# Reading a nanobody interface on an antitoxin domain, replacement by replacement

## The surface being covered

The nanobody covers a patch where a greasy helix, with a histidine near its end, lies close to a loop that leads into a second helical stretch. The patch mixes oily side chains, exposed backbone and a few lysines, so it offers a binder several kinds of chemistry. The target is an antitoxin Xre/MbcA/ParS-like toxin-binding domain-containing protein from Bacteroidota; antitoxins of this kind neutralise a partner toxin.

Target sequence: MAIRRKASVVSPRLAARKVTAKVSHPASVSIIYSGMEQSENQMTPFEKMEKLHQGISKAHLERLKVRTELDYDKLSHVLSVTRSTLIKKKGEQKYSFAVGERILDLADIYSYGYKVFEDEVKFRDWMFKPNHALGGKAPYDILDNQFGRQEVRNLIGRIEYGVYS

Starting nanobody sequence: QVQLQESGGGLVQAGGSLRLSCAASGSPSGVYLTGWYRQAPGKQRELLASIFVDGVTYYADSVKDRFTISRDNAKNTVYLQINSLKPEDTAVYYCNSIRDASDDSYTQYWGQGTQVTVSS

Predicted structure:
């Protein structure tokens, strides 16, 4: 992969914000499945099993990366897998079931957060802000395990229902 | 290198039962999830039930009251008991096994299918 040249590197995130600043995704749009109107947070456990049986590919991870704006270092941390493992696969090559499950779980959280916040930029920012309910940790800091991911879901739920005012 | 062979299909009257078998051969170690699918003419293949190596099961709502997935580890075989059969259950039934490779990749194996035909 060619390295982008010198000081002319424009952050894809900054350029994307200028060109695609409209983050007007339909409320039901999937994070990782192109063209799917059902978002991950609306899937039943069995529907998620169907997706896991099909396998979670590098292409799905790349959509996750774009939609969350998490770089490979951050994804490696959250998904508990080496950066090399994430990068080496291409296109429709599938990750292990365990890695795929974590990818889908992260997509679930982001789809829920995007729905509740109705503003993707605000949700992505919230994920990195210190949070009093987490003892000063950011929600991102605890995504690397299932208990932390559940606690992040709980926080989003409190916002959705007005408990966290 | 896992080979899957389904068996146990056939013609059965409505209300009847069949037990489908999915026998795994070759090098089945590392298979951690097996599912049963079906495909009726003109329809997409649909997942019916799944069983993990540790015995945890999942079912589609459409069949959870009538179908039971189970496994016999000694025989490397996964079963689907299909009861109270209806004409709309007519389809080719396939098993699928998922194996994690040591390189954090994953491989699927499909059987050839077994026909189930339910007469009214």
């Amino acid at each position: 992969m060619a390295i982008r040249r010198k000081a002319s590197v424009v952050s894809p995130r900054l350029a994307a914000r200028k060109v695609t600043a409209k983050v007007s995704h339909p409320a039901s749009v999937s994070i990782i499945y192109s063209g799917m109107e059902q978002s991950e947070n609306q899937m039943t456990p069995f529907e998620k099993m169907e997706k896991l049986h099909q396998g979670i590919s590098k292409a799905h991870l790349e959509r996750l990366k774009v939609r969350t704006e998490l770089d490979y270092d951050k994804l490696s941390h959250v998904l508990s897998v080496t950066r090399s493992t994430l990068i080496k696969k291409k296109g429709e090559q599938k990750y292990s079931f365990a890695v795929g499950e974590r990818i889908l779980d992260l997509a679930d959280i982001y789809s829920y957060g995007y729905k509740v916040f109705e503003d993707e930029v605000k949700f992505r920012d919230w994920m990195f802000k210190p949070n009093h309910a987490l003892g000063g940790k950011a929600p991102y800091d605890i995504l690397d395990n299932q208990f932390g991911r559940q606690e992040v879901r709980n926080l989003i739920g409190r916002i959705e229902y007005g408990v966290y005012s | 290198q896992v080979q899957l062979q389904e068996s146990g299909g056939g013609l059965v009257q409505a209300g009847g039962s069949l037990r489908l078998s999915c026998a795994a051969s070759g090098s089945p170690s590392g298979v951690y999830l097996t599912g049963w699918y079906r495909q009726a003419p003109g329809k997409q293949r649909e997942l019916l039930a799944s069983i993990f190596v540790d015995g945890v099961t999942y079912y589609a709502d459409s069949v959870k009251d009538r179908f039971t997935i189970s496994r016999d580890n000694a025989k490397n075989t996964v079963y689907l008991q299909i009861n109270s059969l209806k004409p709309e259950d007519t389809a080719v039934y396939y098993c699928n096994s998922i194996r994690d490779a040591s390189d954090d990749s994953y491989t699927q194996y499909w059987g050839q299918g077994t026909q189930v035909t339910v007469s009214s």

Nothing here was measured at the bench: the structures and the effects of every replacement are computed by a structure prediction model. Numbers run sequentially along each chain.

In the starting model, binder residues Leu33, Tyr37, Leu47 and Ser50 gather around target His53. Binder Tyr58 covers target Pro45, Phe46 and Met49, while binder Tyr32 and Phe52 meet target Phe97. CDR3 supplies Asp100, Asp104 and Tyr106, which reach the loop from Lys94 to Phe97 and its surroundings. This design is the first baseline.

## The far end of CDR3, near Lys89 and Ser96

The first variant is Ser105Tyr. The modelled interface deteriorates. Binder Ser105 only grazes target Lys89 and Ser96, and the model cannot place the tyrosine reliably. Tyrosine is far bulkier than serine, which may make it hard to accommodate in this background. The baseline stays as it is.

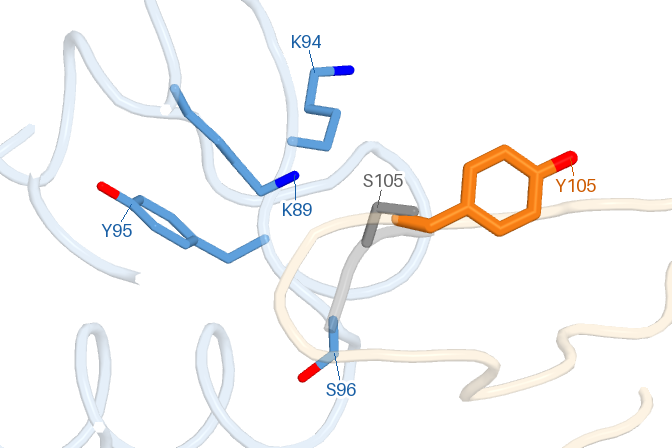
Ser105Tyr near target Lys89, Lys94, Tyr95 and Ser96, with the old side chain in gray, the new one in orange and the target's residues in blue. Each close-up shows one of several predicted models, with close polar atoms joined by dashes; the discussion ignores those that don't recur across predictions.

Next comes Asp104Asn, also in CDR3. This too makes the modelled interface deteriorate. In the baseline, Asp104 sits against target Thr85, and its backbone hydrogen-bonds with the backbone of Ser96. The asparagine has no dependable position. It is almost the same size as aspartate but uncharged, so the negative charge may be what is missed. The baseline is unchanged.

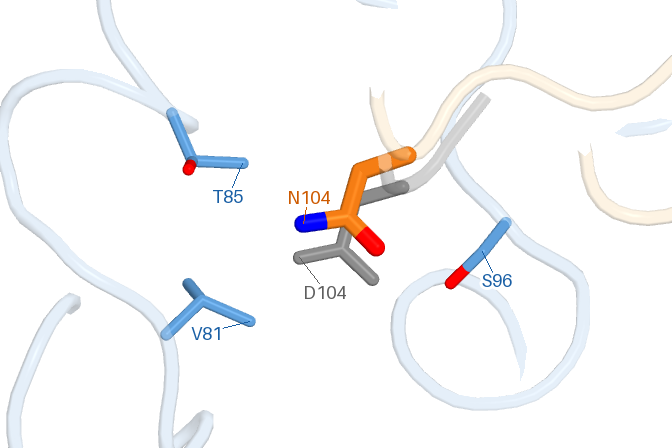
Asp104Asn beside target Val81, Thr85 and Ser96.

## CDR2 over the Phe46 patch

Tyr58Ser replaces a large CDR2 ring with a small polar side chain. The modelled interface improves, and Ser58 is carried forward. The contacts do not explain why: Tyr58 covers target Pro45, Phe46 and Met49, whereas Ser58 keeps only Phe46. Binder Asp104 also loses both its contact with Thr85 and its backbone link to Ser96. The gain comes despite a thinner set of contacts.

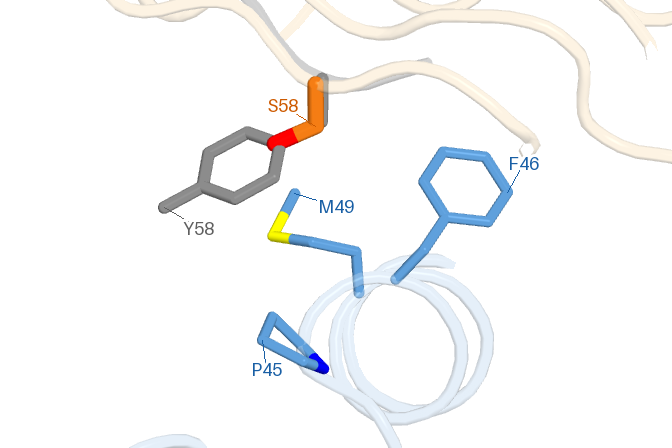
Tyr58Ser beside target Pro45, Phe46 and Met49.

## CDR3 between Phe97 and His53

Asp100Glu, tested on the Ser58 baseline, makes the modelled interface deteriorate sharply. Asp100 lies against target Ser96 and Phe97, and its side chain hydrogen-bonds to the backbone of Phe97. Glutamate keeps the negative charge but is longer, and the model finds no reliable place for it. The added length is a likely cause. Asp100 stays.

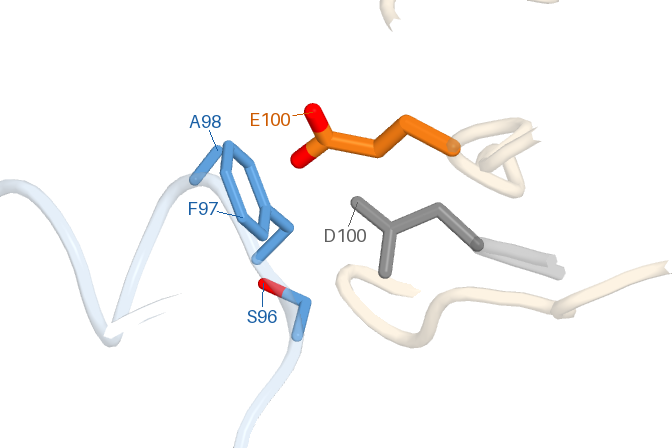
Asp100Glu beside target Ser96, Phe97 and Ala98.

Ser105Tyr returns, now with Ser58 in place. Again the modelled interface deteriorates, this time by a large margin. Ser105 has no lasting contact with the target in this baseline, so no established contact is being given up, and the tyrosine is again poorly placed. Bulk remains a plausible problem in this background. Ser105 is kept.

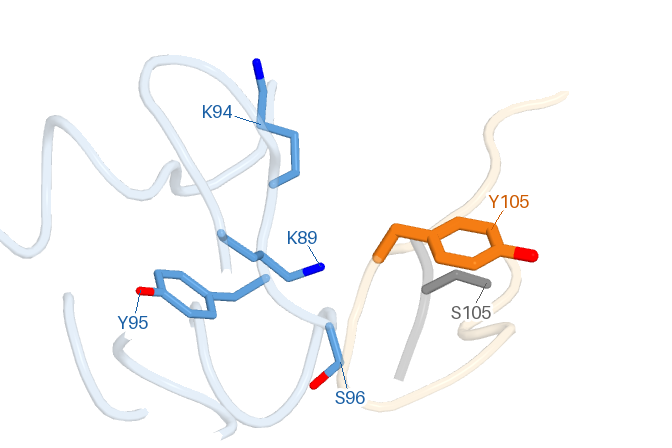
Ser105Tyr on the Ser58 baseline, near target Lys89, Lys94, Tyr95 and Ser96.

The next variant is Tyr106Ile, and the modelled interface deteriorates greatly. The side chain of Tyr106 hydrogen-bonds to the backbone of target Leu52 and His53, and its bulk rests against Gly55 and Lys94. Isoleucine cannot form a side-chain hydrogen bond, which probably contributes to the loss; its own position is uncertain. Tyr106 remains.

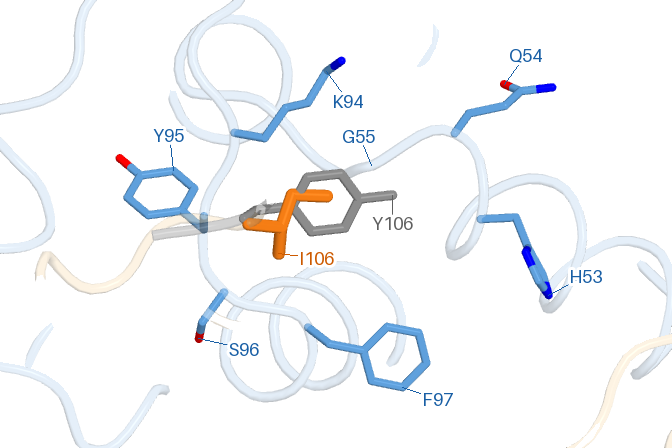
Tyr106Ile among target His53, Gln54, Gly55, Lys94, Tyr95, Ser96 and Phe97.

## All three loops around Phe97

Tyr32Gln/Phe52Leu/Ser105Tyr changes one residue in each CDR. The modelled interface improves, and all three replacements join the baseline. Gln32 keeps the contact with target Phe97, and Leu52 keeps both Met49 and Phe97. Tyr105 now grazes Lys89, Lys94 and Ser96. Elsewhere, binder Ile98 gains contact with Phe97, and the Asp100 side chain adds a hydrogen bond to the backbone of Ala98. Two slimmer side chains near Phe97 may ease the fit, but the three changes arrive together and the credit cannot be divided. Ser105Tyr did poorly alone, so its value appears to depend on its surroundings.

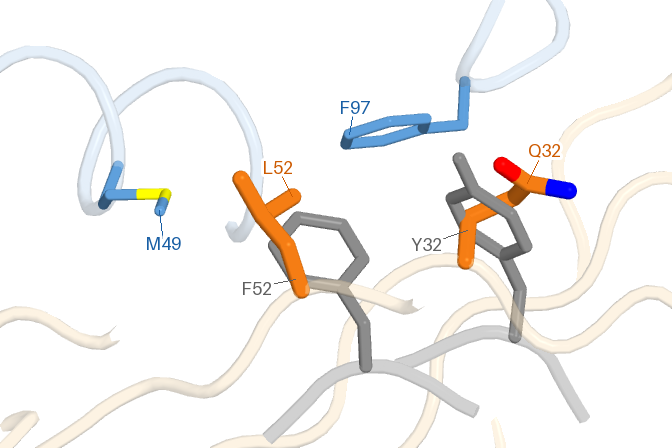
Tyr32Gln and Phe52Leu beside target Met49 and Phe97.

## CDR3 against Ser96, Phe97 and Ala98

On this new baseline, Asp100Gln causes a large deterioration in the modelled interface. Asp100 touches target Ser96 and Phe97, with side-chain hydrogen bonds to the backbone of Phe97 and Ala98. Glutamine is polar but longer and uncharged, and the model does not settle it. Polarity alone seems insufficient here. Asp100 stays in the baseline.

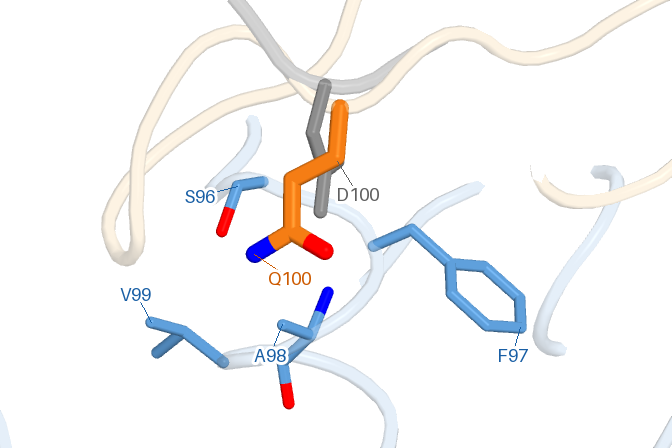
Asp100Gln, with the variant laid onto the earlier design's pose, beside target Ser96, Phe97, Ala98 and Val99.

Tyr105Gly/Tyr106Lys/Gln108Leu follows, and again the modelled interface deteriorates severely. Neither Gly105 nor Lys106 holds a lasting contact, so Tyr106's hydrogen bond to the backbone of target His53 disappears, along with its contacts to Gly55, Lys94 and Ser96. Leu108 grazes His53, as Gln108 did, and now Gln54 too. The whole binder shifts: Tyr37 and Ser50 lose their hydrogen bonds to His53, and Asp100 loses contact with Ser96. Losing two aromatic side chains may weaken this end of CDR3, though the trio cannot be separated. None is kept.

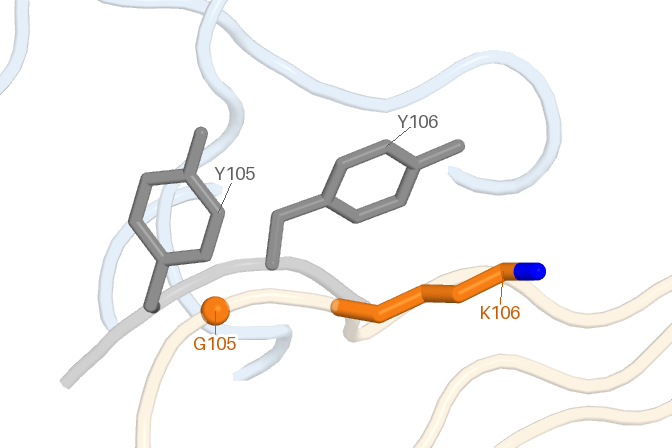
Tyr106Lys and Tyr105Gly, with the old binder laid onto the new pose; no target residue is close enough to be drawn.

Thr34Ser/Ile98Leu/Asp103Glu touches CDR1 and CDR3. The modelled interface deteriorates. Ser34 grazes target His53 just as Thr34 does. Leu98 keeps His53 but loses Phe97, while Glu103 gains only light contact with Ser96 and Val99. Binder Asn96 even picks up a hydrogen bond to His53. The lost Phe97 contact may matter, but nothing isolates it from the other changes. The baseline stands.

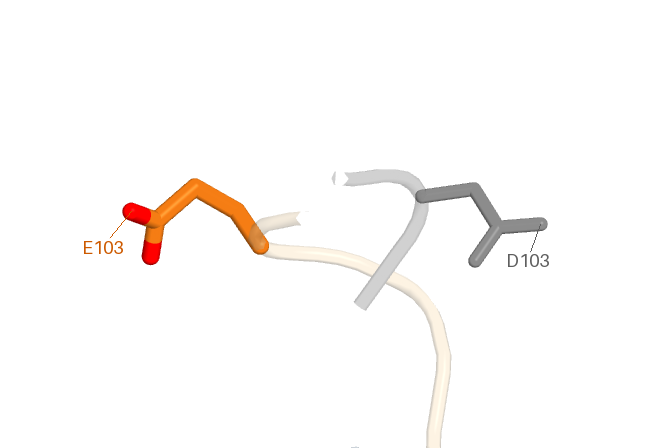
Asp103Glu, with the old binder laid onto the new pose; no target residue is close enough to be drawn.

Asp100Phe puts a large aromatic ring at position 100. The modelled interface deteriorates greatly. Aspartate's side-chain hydrogen bonds to the backbone of target Phe97 and Ala98 have no counterpart in phenylalanine, which is bulky and non-polar, and the ring is not placed with confidence. That mismatch in polarity and size is the likely reason. Asp100 remains.

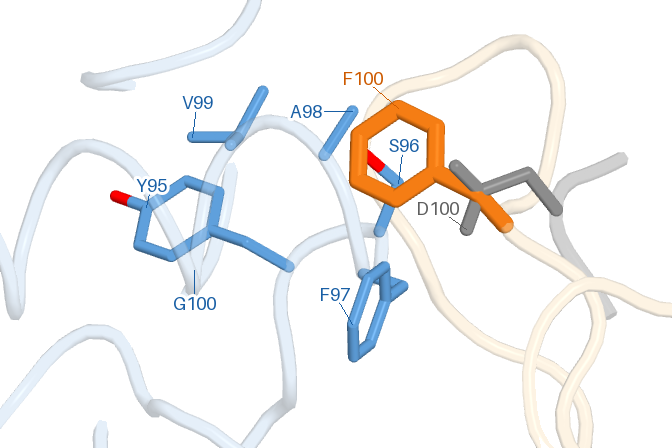
Asp100Phe, with the variant laid onto the earlier design's pose, beside target Tyr95, Ser96, Phe97, Ala98, Val99 and Gly100.

Asp100Tyr keeps a ring but adds a hydroxyl group. The result is another large deterioration of the modelled interface. The same contacts with Ser96, Phe97 and Ala98 are at stake, and the new side chain has no trustworthy position. A group able to hydrogen-bond does not rescue the residue, perhaps because tyrosine is so much larger than aspartate. The baseline does not change.

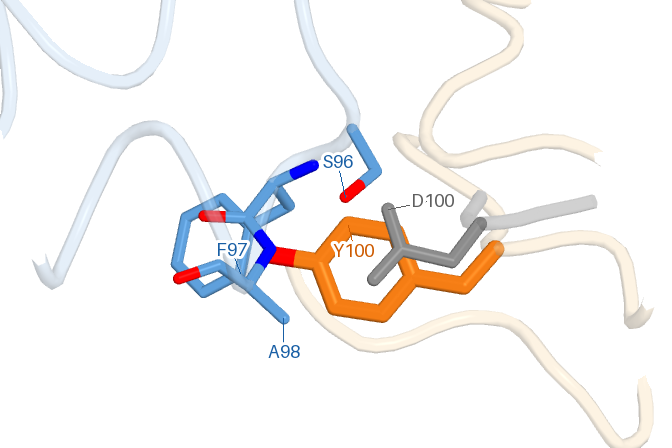
Asp100Tyr, with the variant laid onto the earlier design's pose, beside target Ser96, Phe97 and Ala98.

Tyr59Arg/Asn96Leu/Asp100Ser combines one CDR2 replacement with two in CDR3. The modelled interface deteriorates by a wide margin. Tyr59 and Asn96 only graze target Phe46 and His53, respectively, while Asp100 has the fuller set of contacts already described. None of the three new side chains is placed reliably. Serine is small and polar but lacks aspartate's charge, which may hurt, although the other two changes could share the blame. All three are dropped.

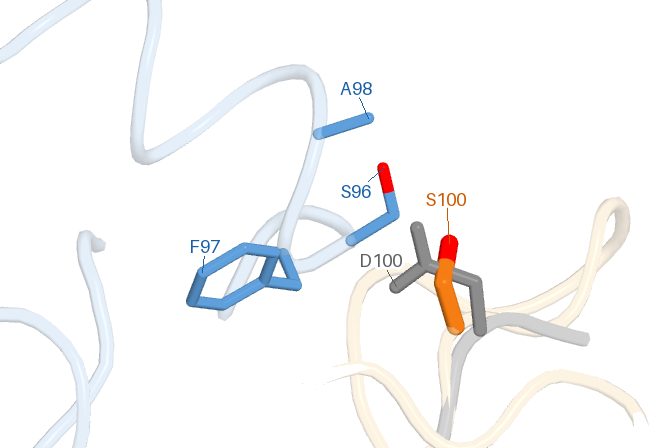
Asp100Ser, with the variant laid onto the earlier design's pose, beside target Ser96, Phe97 and Ala98.

Asp100Val tests a compact, non-polar side chain. Once more the modelled interface deteriorates strongly. Valine is close to aspartate in size but can neither carry a charge nor hydrogen-bond through its side chain, so the bonds to the backbone of target Phe97 and Ala98 cannot be replaced. Being compact is apparently not enough. Asp100 is retained.

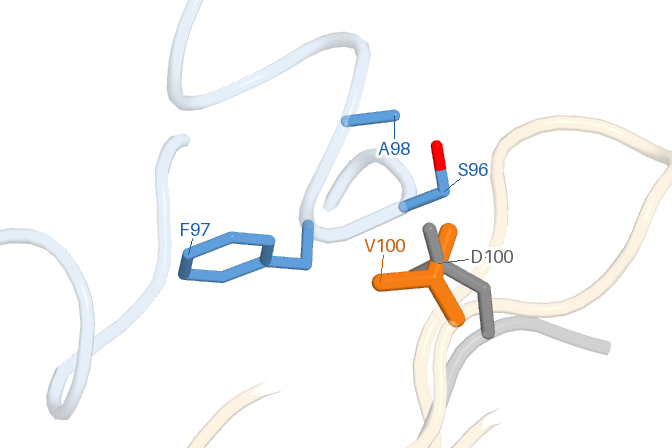
Asp100Val, with the variant laid onto the earlier design's pose, beside target Ser96, Phe97 and Ala98.

## CDR2 at Pro45, Phe46 and Met49

Ser58Phe brings a ring back to position 58. The modelled interface improves, and Phe58 enters the baseline. Ser58 reaches only target Phe46; Phe58 spans Pro45, Phe46 and Met49. A non-polar ring suits such an oily patch, which probably helps. There are costs elsewhere: Leu52 loses Phe97, and Ile98 loses both His53 and Phe97, though Ser50 gains contact with His53.

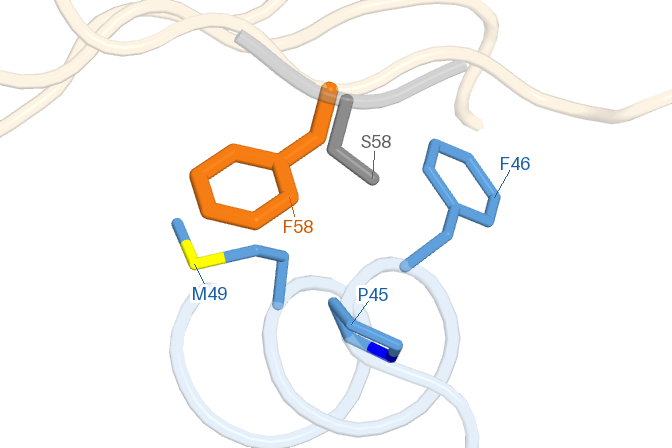
Ser58Phe beside target Pro45, Phe46 and Met49.

## CDR3 from Thr85 to His53

Ala101Val/Asp104Glu/Tyr106Ile changes three CDR3 positions. The modelled interface deteriorates. Position 101 has no lasting target contact before or after. Asp104's side-chain hydrogen bond to target Thr85 gives way to a bond from Glu104's backbone to Lys89. Ile106 keeps Lys94 and Ser96 but loses Gly55 and the hydrogen bond to the backbone of His53. Ile98 regains contact with His53, and the Gln108 side chain bonds to that residue's backbone, yet these gains do not compensate. Isoleucine's lack of a polar group may contribute, but the shares are unknown. The baseline is kept.

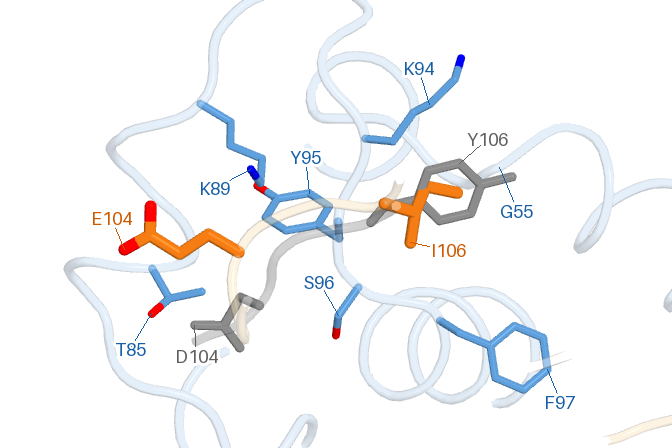
Tyr106Ile and Asp104Glu among target Gly55, Thr85, Lys89, Lys94, Tyr95, Ser96 and Phe97.

## CDR1 and CDR2 around His53

Leu33Phe/Thr34His/Ser50Thr enlarges three neighbouring side chains. The modelled interface deteriorates greatly. On paper the contacts look healthy: Phe33 keeps target His53 and Phe97 and adds Met49, His34 still grazes His53, and Thr50 keeps its hydrogen bond to His53. Thr50 does trade its packing against His53 for Met49, and Leu52 loses Met49. These shifts do not account for so large a loss; added bulk in a crowded area is one possibility. None of the three is adopted.

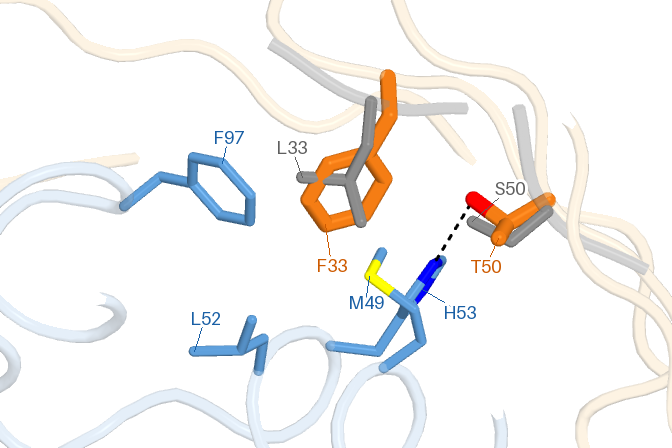
Leu33Phe and Ser50Thr beside target Met49, Leu52, His53 and Phe97.

## The complex as a whole

The best design overall is the baseline that carries Tyr32Gln, Phe52Leu, Tyr58Phe and Ser105Tyr relative to the start. Its modelled interface is much improved over the starting one, though the model's confidence in it is only moderate.

Final nanobody sequence: QVQLQESGGGLVQAGGSLRLSCAASGSPSGVQLTGWYRQAPGKQRELLASILVDGVTFYADSVKDRFTISRDNAKNTVYLQINSLKPEDTAVYYCNSIRDASDDYYTQYWGQGTQVTVSS

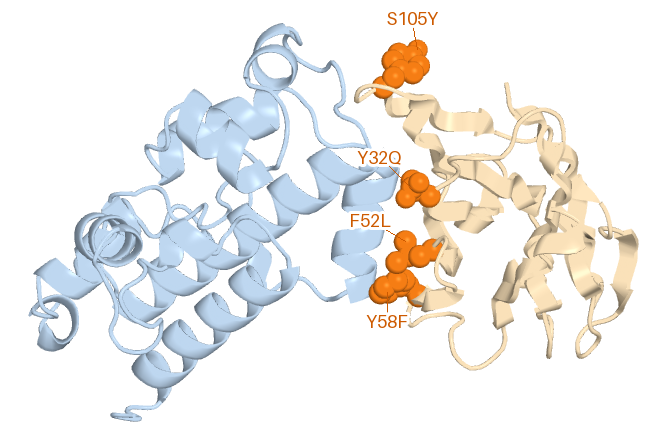
The whole final complex, with the target in pale blue, the binder in pale orange and the side chains that differ from the start as orange spheres.

## What this target wants from a binder

The predictions speak most clearly at binder position 100. They favor aspartate, whose side chain bonds to the backbone of target Phe97 and Ala98. Longer, larger, uncharged and non-polar substitutes all fare much worse, though serine was tried only in company. A short, negatively charged side chain fits all these results.

At position 106 they favor tyrosine, which combines a hydrogen bond to the backbone of His53 with broad contact near Gly55 and Lys94. Isoleucine fails alone, and both it and lysine fail in combinations. At position 104 aspartate is preferred to asparagine; glutamate remains unresolved because it came with other changes.

Over Pro45, Phe46 and Met49, the predictions favor phenylalanine at position 58. Serine also outdid the original tyrosine, so contact count alone is a poor guide, and phenylalanine was never compared directly with tyrosine in the same background.

Around His53, the predictions favor leaving Leu33, Thr34 and Ser50 together as they are, since enlarging all three is costly, without showing which matters most. Near Phe97, glutamine at 32 and leucine at 52 are acceptable as part of a set that includes Tyr105. That tyrosine is unfavorable by itself in the earlier backgrounds, so it is best treated as dependent on context. What the predictions advise against, above all, is giving up the polar links to the target's backbone for bulk or grease.